Mutating a minibinder against an Lrp/AsnC family regulator

The target, an Lrp/AsnC family transcriptional regulator from Alphaproteobacteria: MALVFVQFRCTPGTTYAVADAIWDREVVSEMYSTSGDYDLIAKVYIPDDQDSGHYLSSKLFDIPDIQRTLTTMTFKAF

The starting binder, an 81-residue minibinder: DDDDDTKSVRITLIDRNGNTKTFDASGSSANPTATATIEFDNPGGPDITVEVEVEFDPDEGLVLITLDMNDIDSVTAERID

Folding the sequences together gives this model.
Amino acid sequence: MALVFVQFRCTPGTTYAVADAIWDREVVSEMYSTSGDYDLIAKVYIPDDQDSGHYLSSKLFDIPDIQRTLTTMTFKAF
Amino acid sequence: DDDDDTKSVRITLIDRNGNTKTFDASGSSANPTATATIEFDNPGGPDITVEVEVEFDPDEGLVLITLDMNDIDSVTAERID
């Protein structure tokens, strides 16, 4: 499992609906509301046999009203 | 005395068209962040431009890579020996 953090900027007024849709995809372990440029942050574990961008886009990024995302990948490289 | 805590990784991005770009990044406890701008040709549309932030945490052995994944299918990082 790869650990990834994704921030979402939602169309104004849609954040609860987007959050519900994200939860319903059953890929997020934790999620929180944020302030500033993004509205939500989610903690996602990606299976090791999946491309990270393909997994995220197929599972999460097709949800309506997501305007922008920012993804932080973690690698145990050393 | 701590000059050997500099770490390097080779980062490979694959865009949604299957095109691959590879670049190297280095960091240390004193200078833990590197940035890169990576461009992919995108026939039939605007070029794909990705700004990548790389953060090194040598004490934890981690590399954190931050980018907009809208047009990116895959990000991998490999220690450079």

The site centers on the target's strand from Thr69 to Lys76, which pairs with the binder's fifth strand. At one end, target Phe78 lies against several binder side chains. At the other, the binder's sixth strand meets target Asp51 and the helical Gly53 and His54. All structures and binding effects here are computed from models, not measured.

1. R16M and L67P. Binder Arg16, in a loop, hydrogen-bonds to target Ser57, and Leu67 pairs its backbone with target Thr71. Predicted affinity falls far below that of the starting design. No reliable pose emerges. Proline lacks an amide hydrogen and probably disrupts the strand pairing, though losing the arginine may also matter.

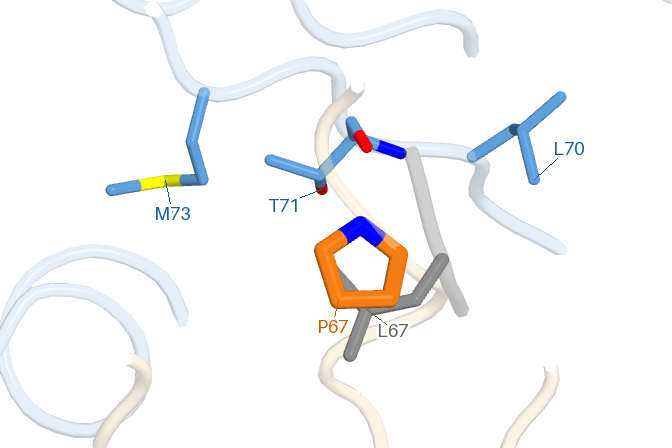
L67P laid onto the earlier pose near target Leu70, Thr71 and Met73, with the old side chain gray, the new one orange and target residues blue. In every panel, a dashed line is a polar contact in that particular model; some don't hold up in repeat predictions, and the text doesn't count them.

2. L67I and R79W. Binder Leu67 bonds to the backbone of target Thr71, and Arg79, on the sixth strand, rests against target Phe78. The prediction is a large step back from the starting design. Ile67 keeps the backbone bond and Trp79 touches target Ala77 and Phe78, but binder Val63 shifts from Phe78 to Phe75. The indole may displace Phe78, although the isoleucine could share the blame.

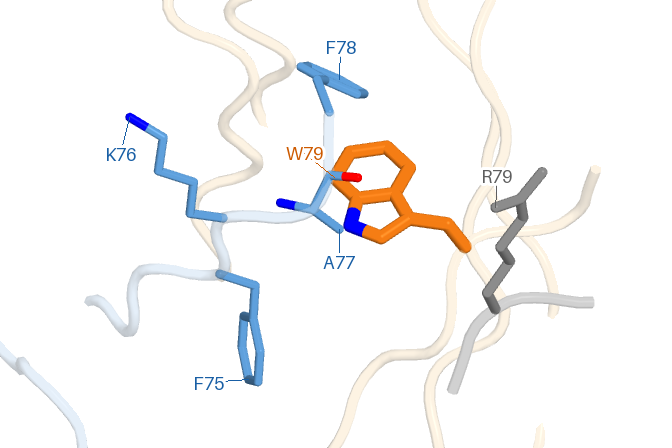
R79W beside target Phe75, Lys76, Ala77 and Phe78.

3. M69F. Binder Met69, in the loop after the pairing strand, lies against target Ser52 and Thr71. When the mutation is modeled, the complex is destabilized. The ring keeps both contacts and adds target Gly53, Leu56 and Met73, so contacts alone do not explain the loss. A flexible methionine may fit this spot with less strain.

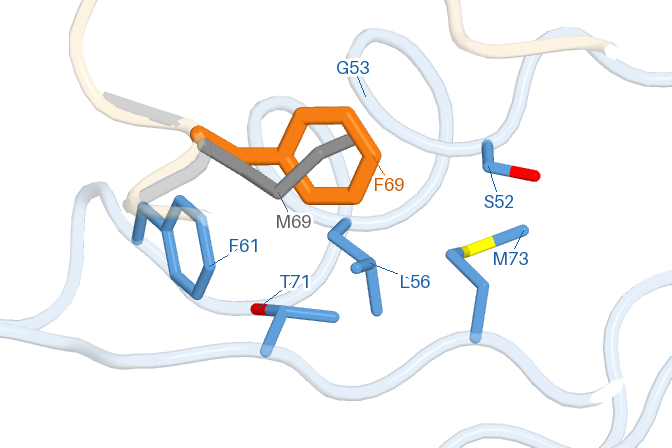
M69F among target Ser52, Gly53, Leu56, Phe61, Thr71 and Met73.

4. I72L. Binder Ile72, in the same loop, only grazes target Gly53. With leucine, the binder is predicted to hold the target about as firmly. Leu72 brushes target Gly53 and His54, probably too lightly for the change of shape to matter. The starting design stays.

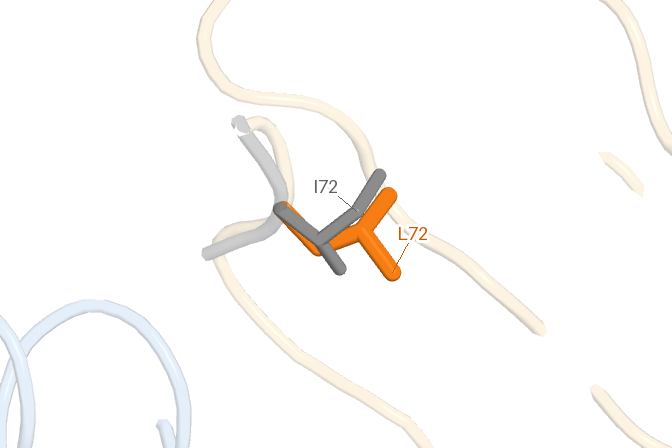
I72L, with no target residue close enough to be drawn.

5. V63M and I72N. Binder Val63 pairs with the backbone of target Phe75 and leans on Phe78, while Ile72 is marginal to the interface. Predicted affinity drops sharply, and the variant finds no dependable pose. Methionine may fit the strand poorly, or asparagine may deprive the binder's fold of a hydrophobic residue. The two cannot be separated.

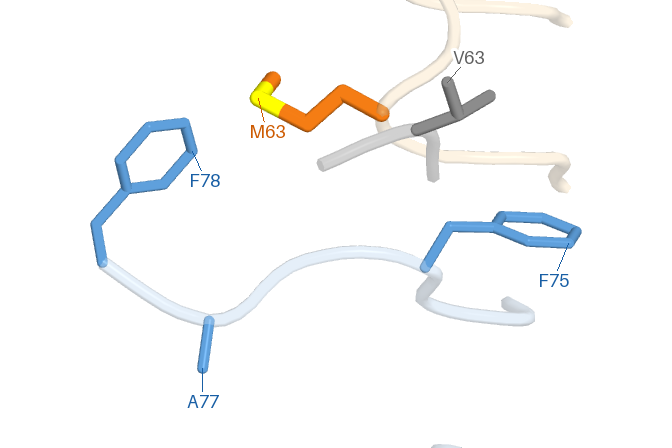
V63M near target Phe75, Ala77 and Phe78.

6. V63L. The same binder valine, which contacts target Phe75 and Phe78, now changes alone. The prediction improves on the starting design, making this the best design so far. Leu63 keeps the backbone bond and packs against target Phe75, Ala77 and Phe78, while binder Val75 and Ala77 ease away from Phe75. Leucine's extra reach and branched tip probably fill the space between the two rings better.

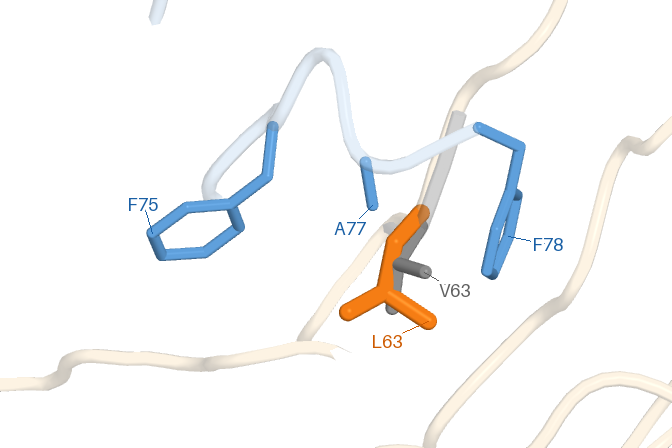
V63L with target Phe75, Ala77 and Phe78.

7. L67A and D73R. Binder Leu67 makes a backbone bond to target Thr71, and Asp73, on the sixth strand, makes backbone bonds to target Gly53 and His54. The modeled complex is stabilized, and both mutations are carried forward. The backbone bonds persist, Arg73 lies against target Asp51, and binder Ile65 and Val75 gain contact with target Met73. Alanine may leave room for closer packing, and removing a negative charge near Asp51 may ease repulsion. Neither effect is isolated.

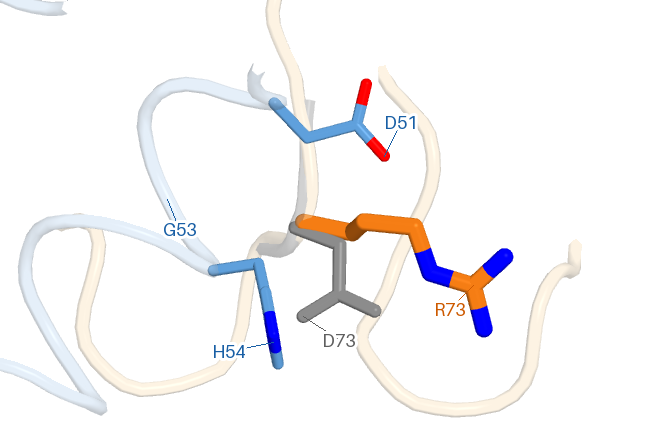
D73R beside target Asp51, Gly53 and His54.

8. F56L. Binder Phe56, on the fourth strand, sits against target Phe78. With leucine, the binder's predicted hold is much weaker than in the best design so far. Leu56 still reaches Phe78, but binder Leu63 no longer does. A large ring at position 56 may help shape the hydrophobic surface that receives the target's phenylalanine.

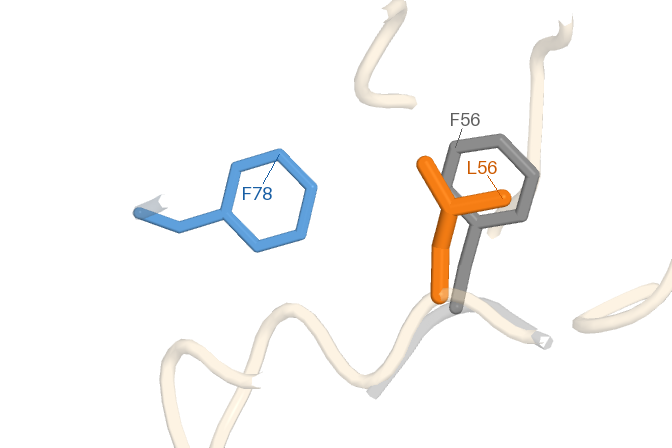
F56L next to target Phe78.

9. R73S and S74K. Binder Arg73 and Ser74 both touch target Asp51, and Arg73 also bonds to the backbone of target Gly53 and His54. Predicted affinity roughly matches the best design so far, which is retained. Ser73 keeps only the backbone bonds, while Lys74 forms a salt bridge with Asp51. Moving the positive charge along may compensate, or charge pairing may simply be worth little here.

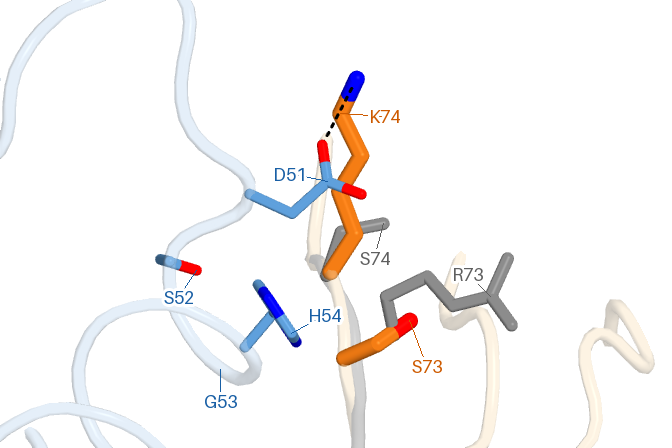
R73S and S74K near target Asp51, Ser52, Gly53 and His54.

10. D57L and A77P. Binder Asp57, on the fourth strand, has no consistent target contact, and binder Ala77, on the sixth, just brushes target Phe75. The pair is a predicted improvement and becomes the best design so far. Pro77 now packs against Phe75, Leu57 stays clear of the target, and binder Met69 leaves target Ser52. The proline ring offers a nonpolar surface, but Leu57 could be helping indirectly, through the fold or by removing a negative charge.

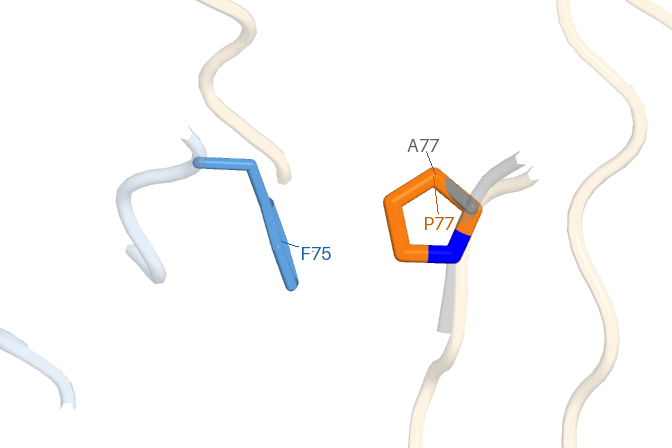
A77P beside target Phe75.

11. F56W and R73K. Binder Phe56 touches target Phe78, while Arg73 lies on target Asp51 and bonds to the Gly53 and His54 backbone. In the model, the complex is essentially unaffected, and neither mutation is kept. Lys73 preserves those contacts and adds a salt bridge to Asp51. Trp56 makes no lasting target contact, though binder Pro77 now reaches Phe78. Aromatic bulk at 56 may matter more than direct contact, unless the lysine is masking a loss.

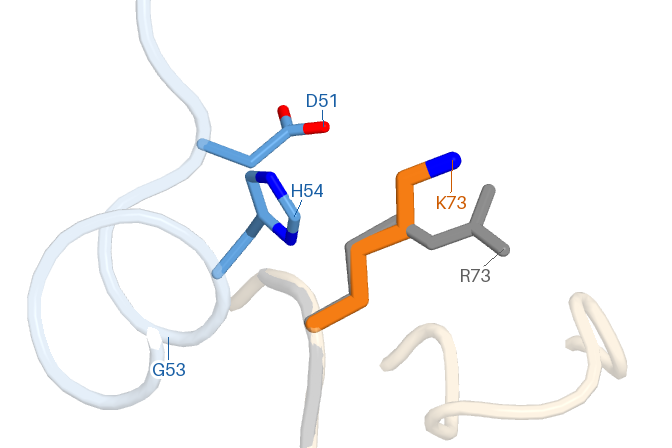
R73K with target Asp51, Gly53 and His54.

12. M69Q and N70W. In the binder's loop, Met69 contacts target Gly53, Thr71 and Met73, and Asn70 skims target Ser57 and Phe61. This variant is predicted to grip far less firmly. Gln69 adds target Leu56 and a hydrogen bond to Ser52, Trp70 spreads over target Phe61, Ile66 and Thr69, and binder Arg73 loses target Asp51. Burying a polar amide or accommodating a bulky indole may cost more than the new contacts return.

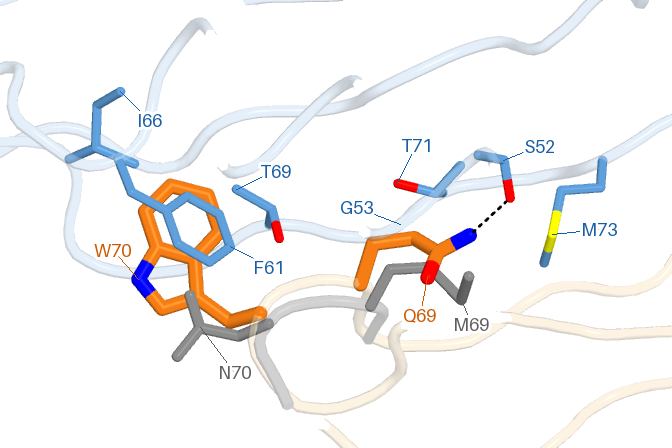
M69Q and N70W among target Ser52, Gly53, Phe61, Ile66, Thr69, Thr71 and Met73.

13. I65V and R73S. Binder Ile65 pairs with target Met73 and packs against it and Phe75. Arg73 meets target Asp51, Gly53 and His54. Predicted affinity is about level, so the best design so far stands. Val65 reproduces the isoleucine's contacts, as suits another β-branched strand residue. Ser73 keeps the backbone bonds but gives up Asp51, with no added lysine this time, suggesting that a positive charge is dispensable.

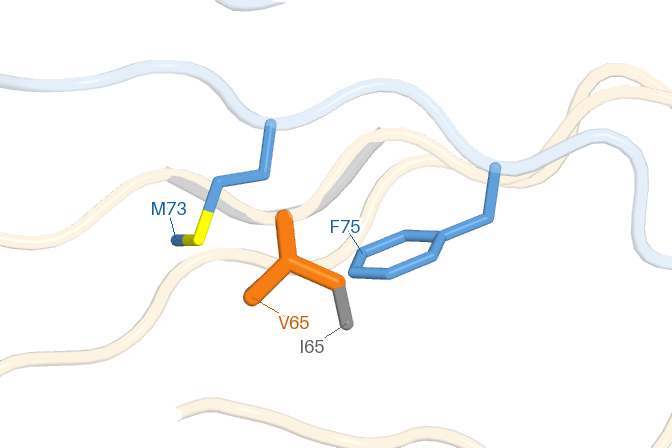
I65V against target Met73 and Phe75.

14. A67F and R73D. Binder Ala67 bonds to the backbone of target Thr71, and Arg73 engages target Asp51, Gly53 and His54. The prediction is a regression from the best design so far. Phe67 keeps its bond, but Asp73 holds only Gly53. Binder Leu64 loses target Thr72, and Ile65 loses target Met73. The ring may crowd the paired strands, the carboxylate may be repelled by Asp51, or both.

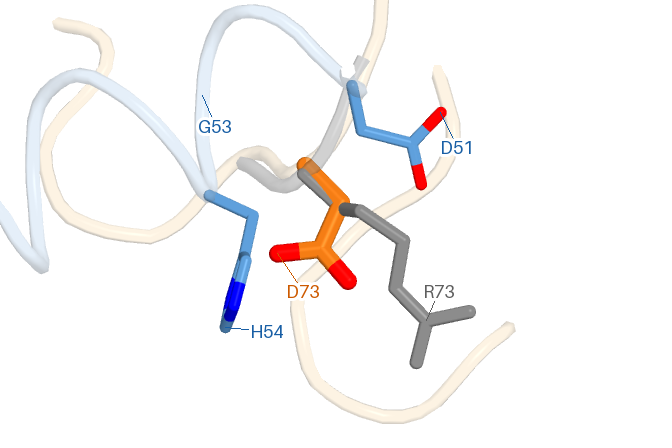
R73D near target Asp51, Gly53 and His54.

15. P77E. Binder Pro77 rests on target Phe75. With glutamate modeled there, the complex is about as stable, and the proline stays. Glu77 also contacts Phe75, presumably through its methylene groups, and binder Met69 regains target Ser52. Proline's rigidity therefore seems unnecessary for the gain in variant 10.

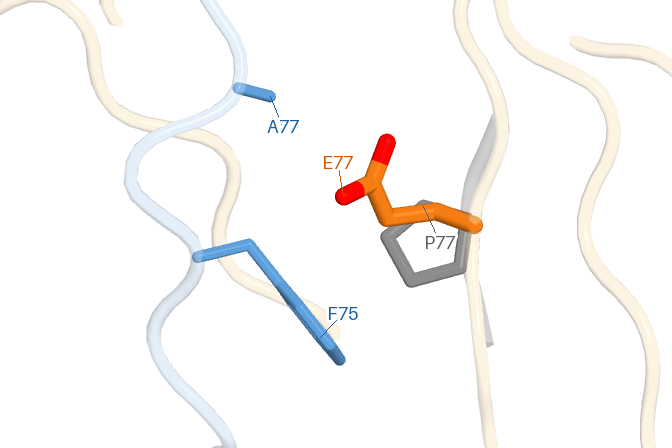
P77E beside target Phe75 and Ala77.

16. V9F and A67F. Binder Val9, on the first strand, touches target Phe78, and Ala67 pairs with target Thr71. The predicted hold is far weaker. Phe9 contacts target Ala77 and Phe78, Phe67 reaches target Met73, and binder Met69 gains contacts. However, binder Leu63 loses Phe78, Ile65 loses its packing on Met73, and Arg73 loses its bond to target His54. The rings seem to displace existing packing, and the Ile65 loss recurs in both Phe67 variants.

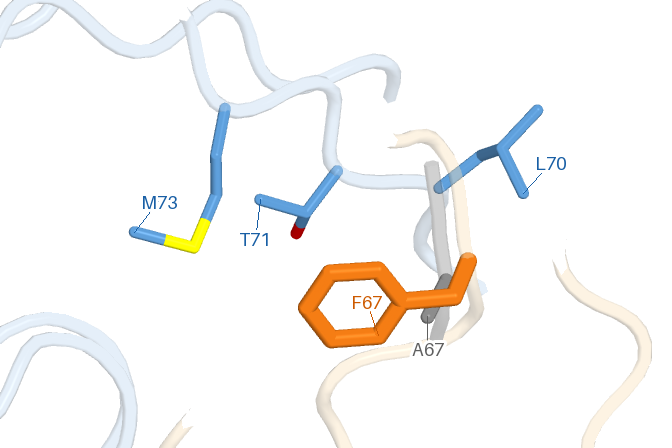
A67F near target Leu70, Thr71 and Met73.

17. N70F and R73T. Binder Asn70 lightly touches target Ser57 and Phe61, and Arg73 contacts target Asp51, Gly53 and His54. Predicted affinity decreases steeply. Phe70 lies on target Phe61, Ile66 and Thr69, and Thr73 keeps only the backbone bonds. Binder Asp68 gains a hydrogen bond to target Thr69, but Leu64 loses target Thr72 and Met69 loses target Gly53. Since serine was tolerated at 73 and the Trp70 variant also fared badly, the ring is the likelier cause, perhaps by pulling the loop out of place.

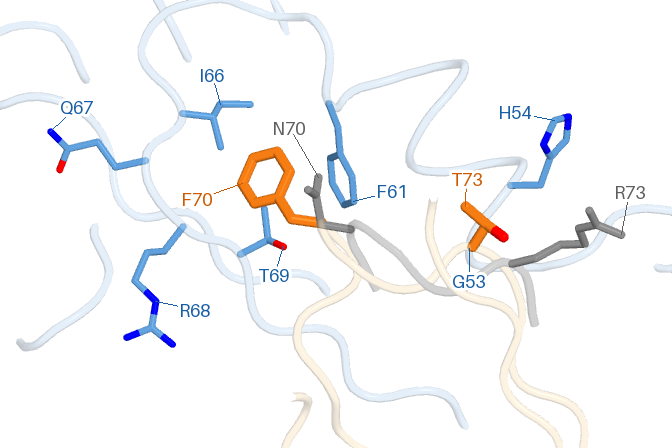
R73T and N70F with target Gly53, His54, Phe61, Ile66, Gln67, Arg68 and Thr69.

18. L62I. Binder Leu62, early in the pairing strand, lies along target Lys76. With isoleucine, the binder is expected to hold about as firmly, and the leucine is retained. Ile62 leaves Lys76 and only grazes target Phe75 and Phe78, so the lysine contact probably contributes little.

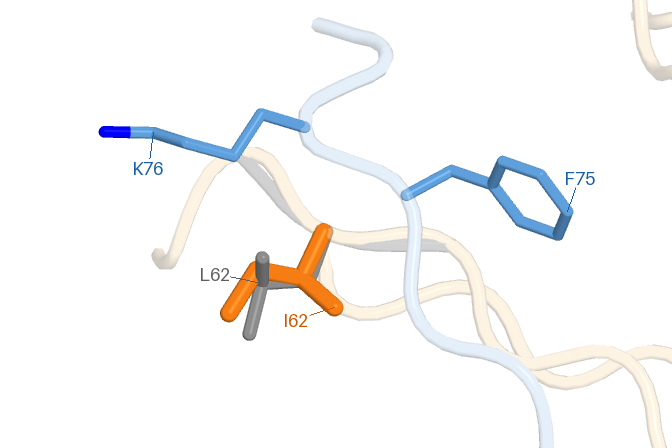
L62I beside target Phe75 and Lys76.

The best design overall is variant 10, carrying D57L, V63L, L67A, D73R and A77P. It has a confidently modeled interface and is predicted to bind far better than the start.

Its sequence: DDDDDTKSVRITLIDRNGNTKTFDASGSSANPTATATIEFDNPGGPDITVEVEVEFLPDEGLLLITADMNDIRSVTPERID

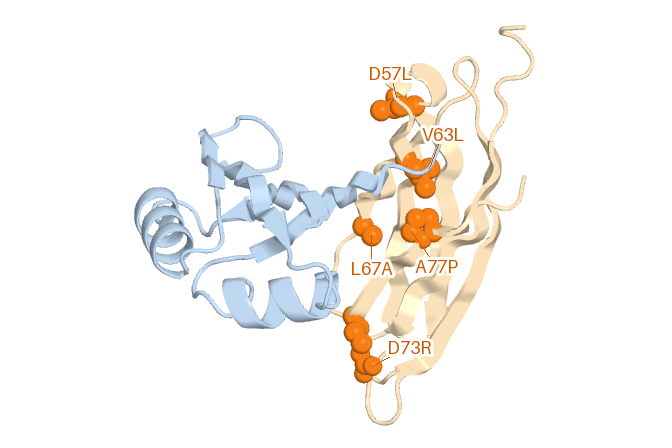
The final complex, with the target pale blue, the binder pale orange and side chains that differ from the start as orange spheres.

For this target, the predictions favor an unbroken binder strand, with positions 61, 63, 65 and 67 bonded to the target's backbone from Phe78 back to Thr71. Around target Phe78, they favor leucine at binder 63, the only gain traced to a single mutation, and an aromatic at 56, with Val9 and Arg79 left in place. Near target Met73 and Phe75, isoleucine or valine serves at binder 65, a small residue appears best at 67, and methionine suits 69.

Binder 73 seems to work mainly through its backbone bonds to target Gly53 and His54. Arginine, lysine and serine all appear acceptable, and extra salt bridges to target Asp51 bring no evident predicted gain. Binder 77 accepts proline or glutamate against target Phe75.

The models argue against leucine at binder 56 and phenylalanine at 69. Less certainly, because these came in pairs, they disfavor proline at 67, aspartate at 73, and rings at 9, 67, 70 and 79. Those rings often add contacts while predicted binding falls, so preserving the strand pairing and its close packing seems to matter more than covering extra surface.